Interviewer: A tyrosine presents its broad ring from a helix at the binding site of our target, a PAS domain-containing protein from Halomonas sp. We start from a 69-residue minibinder.

The target sequence: MSIGPVELAHFWDLSPTGHAVVDEHGILLAANRTLANWMEEPPAALIGSPASELFTPTSRVLYLGLLAYRLAVGSRAEEIHLELAIPGGIPMPVLCSGRRIRYQGAHLVLLTLQEFSRKHAFEKEILEARQASEQHLKQREAR

The starting binder: MTQEEVYEILKKPFKLFKKKPKEVVLEAFKEVLKQFNSKYGKFFSEKEVDYILKAAKKEMKKLEKKAKK

The predicted pose of the binder on its target:
Amino acid sequence: MSIGPVELAHFWDLSPTGHAVVDEHGILLAANRTLANWMEEPPAALIGSPASELFTPTSRVLYLGLLAYRLAVGSRAEEIHLELAIPGGIPMPVLCSGRRIRYQGAHLVLLTLQEFSRKHAFEKEILEARQASEQHLKQREAR
Amino acid sequence: MTQEEVYEILKKPFKLFKKKPKEVVLEAFKEVLKQFNSKYGKFFSEKEVDYILKAAKKEMKKLEKKAKK
């Protein structure tokens, strides 16, 4: 089996992770099919807009303030929790990572957006609250 | 999951948006970032705090402009 550039472009579109390419000014140059489907837009409709507009207002603060700074200093930002602003829906939590690269004399940012389950995060919070309560009761009983 | 905690604590200052002067909202952002650094030991650098505060100010300004349309 031989996998060439055409197949790799198709595989990028089918990745379970959202992918984007962002220019030096924060403008989307490319978005894969997975990301576009989450946003309920064709990929072409996302291109030309600020990448920050993918996100909720709280997430735009983190994207512009934290992620942008870390990319400028270390060319990498890892697993920043953001929420996508879904048209007509509930904001979608993602873990956003980025890498700043040089390409054809310009700097680009490669973004990955990994969906994660709010149910898993909620279940963890319930477990942690239960464990804290159980520890408190044990301390009272030990006296 | 410290990044999840960061996201959740930044929601609180945003709830004050349009209810309080922007200076009060920005101080609330600064306070939650300082509390987070105290808890986790300089999780955000001084530069990162500055950039987050600048981004919050710009976002509030942008949202005010949209509301006036």
């Amino acid at each position: 089996m031989s996998i060439g550039p055409v197949e790799l472009a198709h595989f990028w579109d089918l990745s379970p992770t959202g992918h984007a390419v962002v220019d030096e000014h924060g403008i989307l140059l490319a978005a894969n099919r997975t990301l576009a489907n989450w946003m309920e837009e064709p990929p072409a409709a996302l291109i030309g807009s600020p990448a920050s507009e993918l996100f909720t207002p709280t997430s735009r603060v983190l994207y512009l303030g934290l992620l942008a700074y870390r990319l400028a200093v270390g060319s990498r930002a890892e697993e920043i929790h953001l929420e996508l602003a879904i048209p007509g829906g509930i904001p979608m939590p993602v873990l956003c990572s980025g890498r700043r690269i040089r390409y054809q004399g310009a700097h680009l940012v490669l973004l990955t957006l990994q969906e994660f389950s709010r149910k898993h995060a909620f279940e963890k919070e319930i477990l942690e609250a239960r464990q804290a309560s159980e520890q408190h009761l044990k301390q009272r009983e030990a006296r | 999951m410290t990044q999840e905690e960061v996201y959740e604590i930044l929601k609180k200052p945003f709830k004050l948006f349009k209810k309080k002067p922007k200076e009060v909202v920005l101080e609330a952002f600064k306070e939650v970032l300082k509390q987070f650094n105290s808890k986790y030991g300089k999780f955000f650098s001084e530069k990162e705090v500055d950039y987050i505060l600048k981004a919050a100010k710009k976002e509030m300004k942008k949202l005010e402009k949209k509301a006036k349309k």

How do they meet?

Designer: The binder's first and third helices cover a largely nonpolar stretch of the target, from Pro57 to that tyrosine, Tyr69. Arg60 and Arg70 add positive charge, and the first helix also reaches the target's strand residues His81 and Glu83. All structures and outcomes here are computed, with nothing measured in a lab.

Interviewer: Round one combines L10H and F14Y in the first helix. What happens?

Designer: The pair ranks far lower, and the starting design remains the current lead. Leu10 rests on the target's Leu62, and Phe14 on its Pro57, Thr58 and Val61, but the variant cannot be placed with confidence. Both substitutions bring polar groups to a greasy surface, a plausible cost, though neither can be blamed individually.

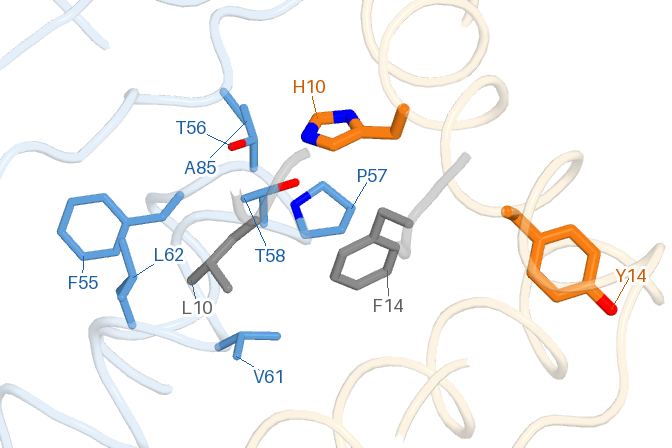
L10H and F14Y overlaid on the earlier pose near target Pro57, Val61 and Leu62, with old side chains gray, new ones orange and target residues blue. Here and below, any dashes link polar atoms that lie close in one sampled model; only those that persist from model to model count as bonds in the text.

Interviewer: What about F43E, in a binder loop?

Designer: It is predicted to diminish binding and is dropped. Phe43 only grazes the target's Arg70, and glutamate forms no lasting contact. The pose shifts, separating Glu4 from the target's His81, and Tyr7 from its Ser59 and Glu83. Perhaps the ring supports the binder's own shape.

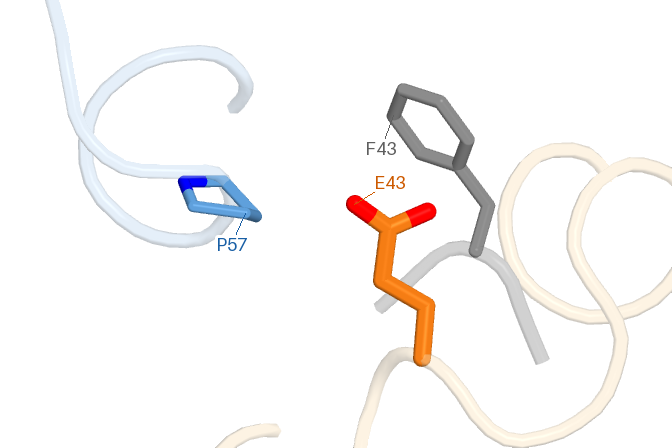
F43E with target Pro57, the old binder overlaid on the new pose.

Interviewer: And L63A, in the third helix?

Designer: That ranks lower, so leucine stays. Leu63 leans on the target's Pro57, which alanine no longer reliably reaches. Glu59 also loses that proline, and Phe14 loses the target's Val61, suggesting that leucine's bulk holds a nonpolar cluster together.

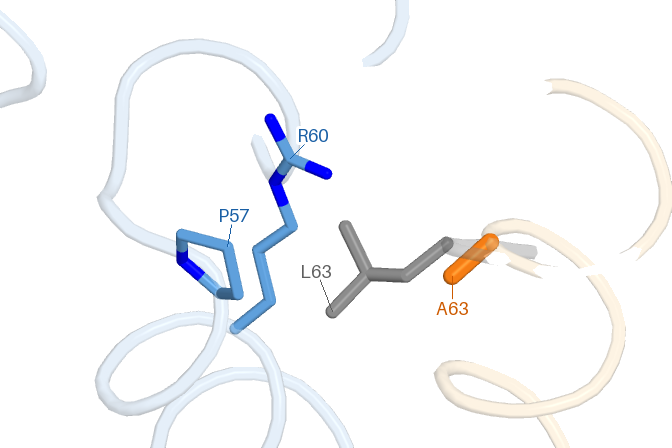
L63A beside target Pro57 and Arg60.

Interviewer: How does Y7H fare, in the first helix?

Designer: It is predicted to boost binding and becomes the current lead. Tyr7 hydrogen-bonds to the target's Thr56 and Glu83. Histidine bonds to Ser59 instead, keeps lying against Thr58, Ser59, Leu62 and Glu83, and trades His81 for Leu82. The smaller polar ring may fit better between the target's helix and strand.

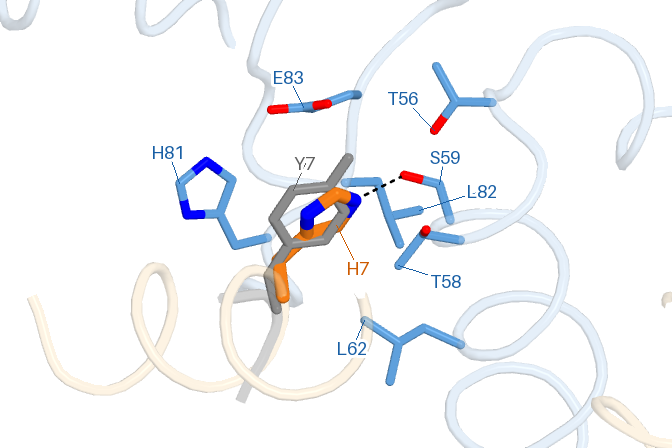
Y7H among target Thr56, Thr58, Ser59, Leu62, His81, Leu82 and Glu83.

Interviewer: Round five pairs F14L with E59K, in the third helix. The result?

Designer: Together they are predicted to destabilize the complex severely, and neither is kept. No reliable pose emerges. In the current lead, Glu59 touches the target's Pro57 and Val61 and forms a salt bridge with Arg60, which lysine would be expected to repel. Leucine also removes Phe14's ring from the same patch, so the causes are entangled.

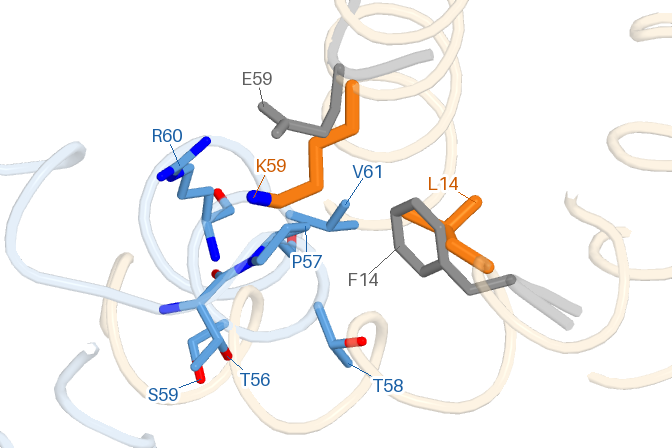
F14L and E59K overlaid on the earlier pose near target Pro57, Arg60 and Val61.

Interviewer: What does E48D do in the third helix?

Designer: It ranks far lower and is set aside. Like Glu48, aspartate contacts the target's Leu66 and Tyr69 and pairs with Arg70, while His7 loses the target's Thr58. The shorter acid might tug the binder out of position, but these contacts hardly explain so large a drop.

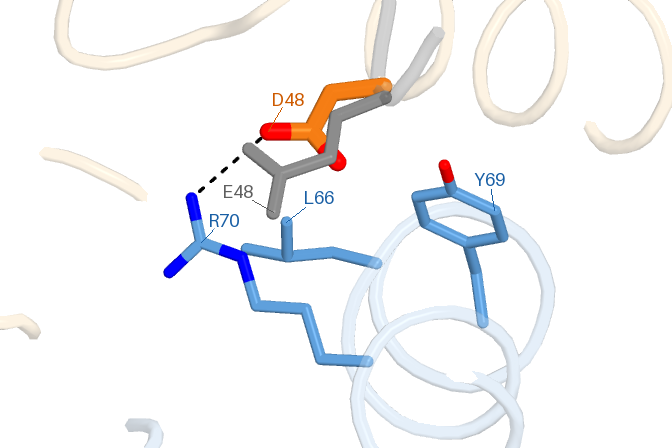
E48D with target Leu66, Tyr69 and Arg70.

Interviewer: Back in the loop, what about F43L?

Designer: The substitution is predicted to diminish binding, so Phe43 remains. Either side chain just brushes the target's Arg70, but Val6 now loses the target's Leu62. Since both glutamate and leucine disturb distant contacts, I infer a structural role for the ring.

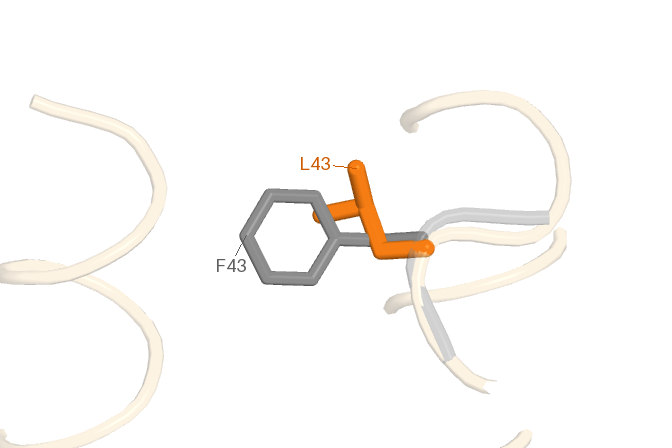
F43L, with no target residue close enough to draw.

Interviewer: And Q3L, early in the first helix?

Designer: It ranks lower and is not carried forward. Gln3 hydrogen-bonds to the backbone of the target's Glu79. Leucine's side chain cannot do that and only skims His81. Glu4 gains a salt bridge with the target's Arg118, apparently too little compensation.

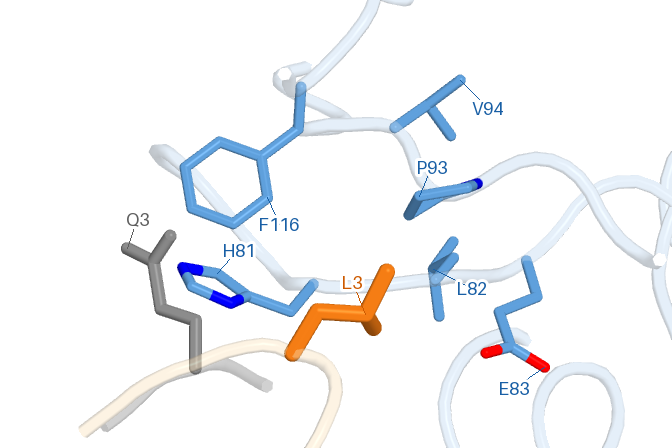
Q3L near target His81, Glu83 and Phe116, the old binder overlaid on the new pose.

Interviewer: Round nine brings E4Y and F14M together. How do they do?

Designer: They are predicted to stabilize the complex, and both join the current lead. Glu4 lies against the target's His81, whereas tyrosine reaches Phe116 and Lys124. Met14 keeps the target's Pro57 and Thr58 but lets go of Val61. New aromatic packing could explain the gain, though neither substitution is tested alone.

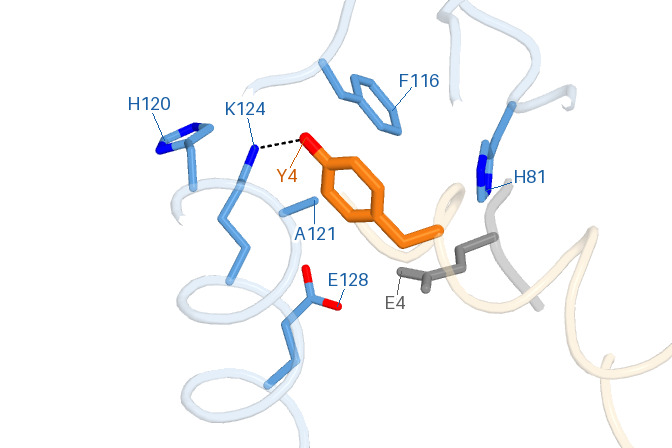
E4Y near target His81, Phe116 and Lys124.

Interviewer: What follows from Q3V with E48R?

Designer: A far lower rank, and both are discarded. The variant has no dependable pose. In the current lead, Gln3 touches the target's Glu79, and Glu48 pairs with its Arg70. Arginine would face a like charge, while valine is nonpolar and a poor helix former. Either could contribute.

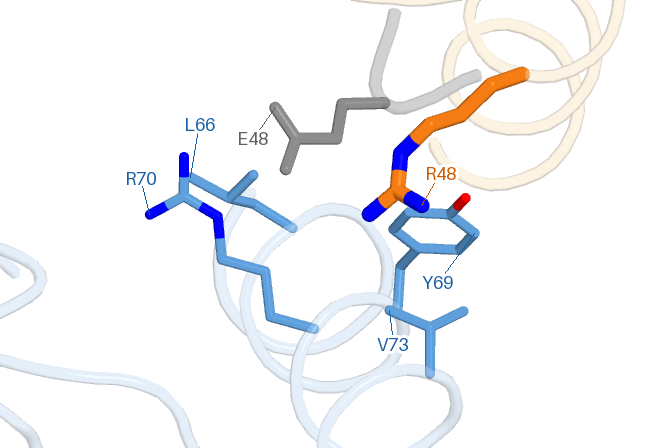
E48R overlaid on the earlier pose near target Leu66, Tyr69 and Arg70.

Interviewer: And Y51H, in the third helix?

Designer: It is predicted to diminish binding sharply, so Tyr51 stays. That ring lies across the target's Gly65 and Tyr69, where glycine's lack of a side chain leaves room. Histidine offers less surface, but with no trustworthy pose for the variant, the cause is uncertain.

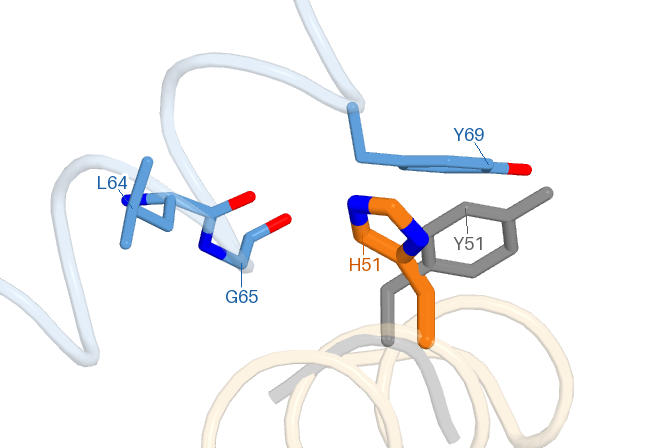
Y51H overlaid on the earlier pose near target Leu64, Gly65 and Tyr69.

Interviewer: What about E27A, in the second helix?

Designer: This ranks higher and becomes the current lead. Neither residue makes lasting contact with the target, and Gln3 loses its touch on the target's Glu79, so the contacts don't explain the gain. Alanine favors helices and may steady the fold.

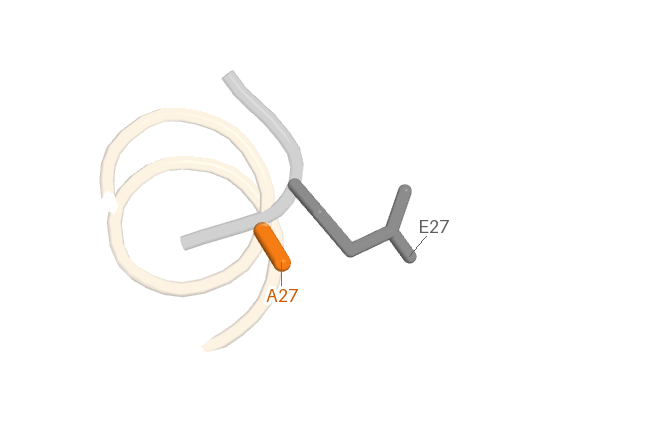
E27A, with no target residue close enough to draw.

Interviewer: How does K47G turn out, in the third helix?

Designer: Predicted binding is essentially unchanged, and the current lead stands. Lys47 rests on the target's Tyr69, which glycine scarcely reaches, while Tyr51 picks up the target's Ala68. The lysine contact seems dispensable, or the new one offsets it.

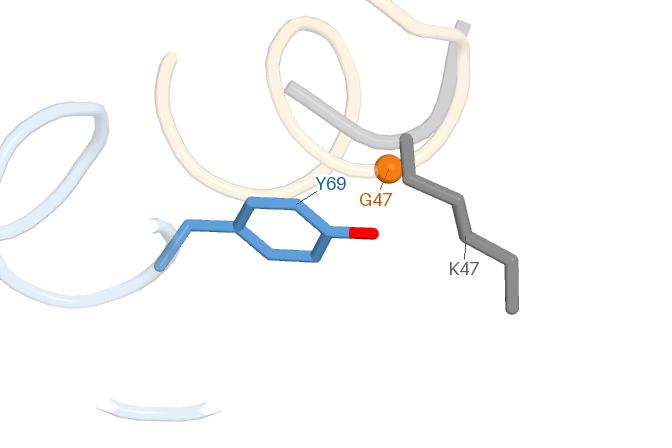
K47G beside target Tyr69.

Interviewer: Round fourteen applies E48D to the updated lead. What happens?

Designer: It is predicted to destabilize the complex, and Glu48 stays. Aspartate keeps the target's Leu66 and the bridge to Arg70, but this time loses Tyr69. Both rounds suggest that length matters as well as charge.

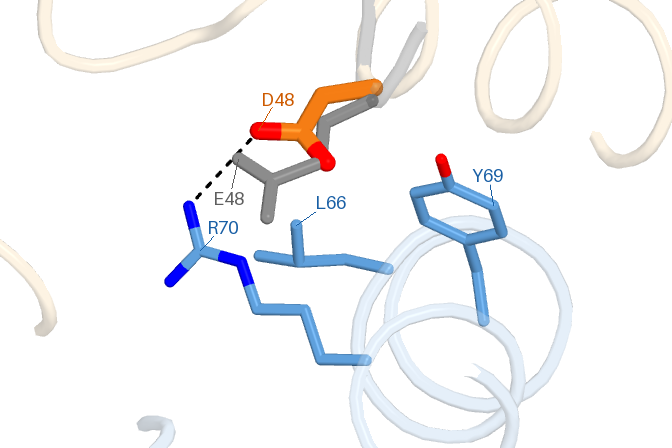
E48D near target Leu66, Tyr69 and Arg70.

Interviewer: And Y51H combined with M1S, at the binder's N terminus?

Designer: The pair ranks about level with the current lead and is not adopted. Serine gives up Met1's contact with the target's Lys124, while His51 covers Gly65 and Tyr69 as tyrosine does. So histidine can fit here. Both M1S and E27A distinguish this variant from round eleven's, and the contacts don't show why the outcomes differ.

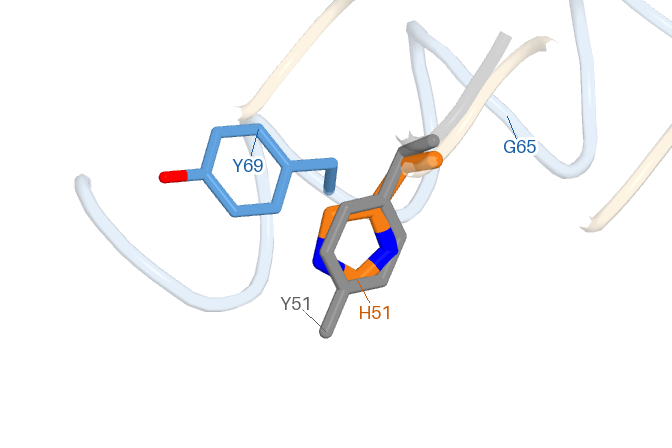
Y51H against target Gly65 and Tyr69.

Interviewer: What does E8Y do in the first helix?

Designer: It ranks lower and is left out. Glu8 sits near the target's like-charged Glu83, and tyrosine removes that pairing and settles against His81. That looks favorable, so the contacts don't account for the loss.

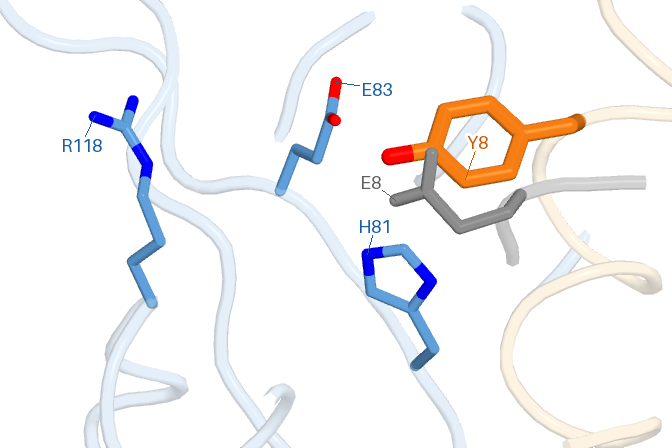
E8Y near target His81, Glu83 and Arg118.

Interviewer: Which design comes out best overall?

Designer: The one carrying E4Y, Y7H, F14M and E27A. It ranks far higher than the start, with a confidently predicted interface.

Its sequence: MTQYEVHEILKKPMKLFKKKPKEVVLAAFKEVLKQFNSKYGKFFSEKEVDYILKAAKKEMKKLEKKAKK

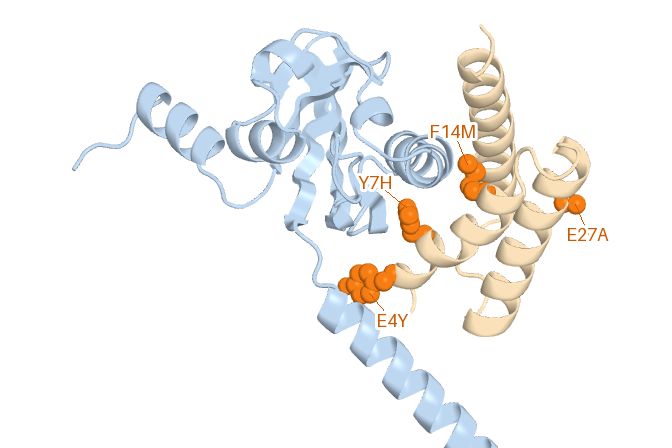
The final complex, with the target pale blue, the binder pale orange and side chains that differ from the start as orange spheres.

Interviewer: So what does this target want from a binder?

Designer: The predictions favor nonpolar cover along the target's helix: Met14 and Leu63 on Pro57, Val6 and Leu10 on Leu62, Ala55 and Ala56 on Val61, and Phe44 and Ile52 on Leu66. A ring at binder position 51 covers the target's Gly65 and Tyr69, with tyrosine the safer choice. Glu48 and Glu59 supply acids for the target's Arg70 and Arg60, and position 48 prefers glutamate's full reach.

They also favor a compact, hydrogen-bonding His7 by the target's Ser59. Tyr4, which ends up against the target's His81 and Phe116, is supported only in company with Met14. Phe43 and Ala27 seem to help indirectly.

Avoid shortening Glu48 or Leu63, replacing Phe43 with leucine or glutamate, or introducing Leu3 or Tyr8. Be wary, too, of positive charges facing the target's arginines and of polar groups at binder positions 10 and 14, though that evidence comes only from paired substitutions.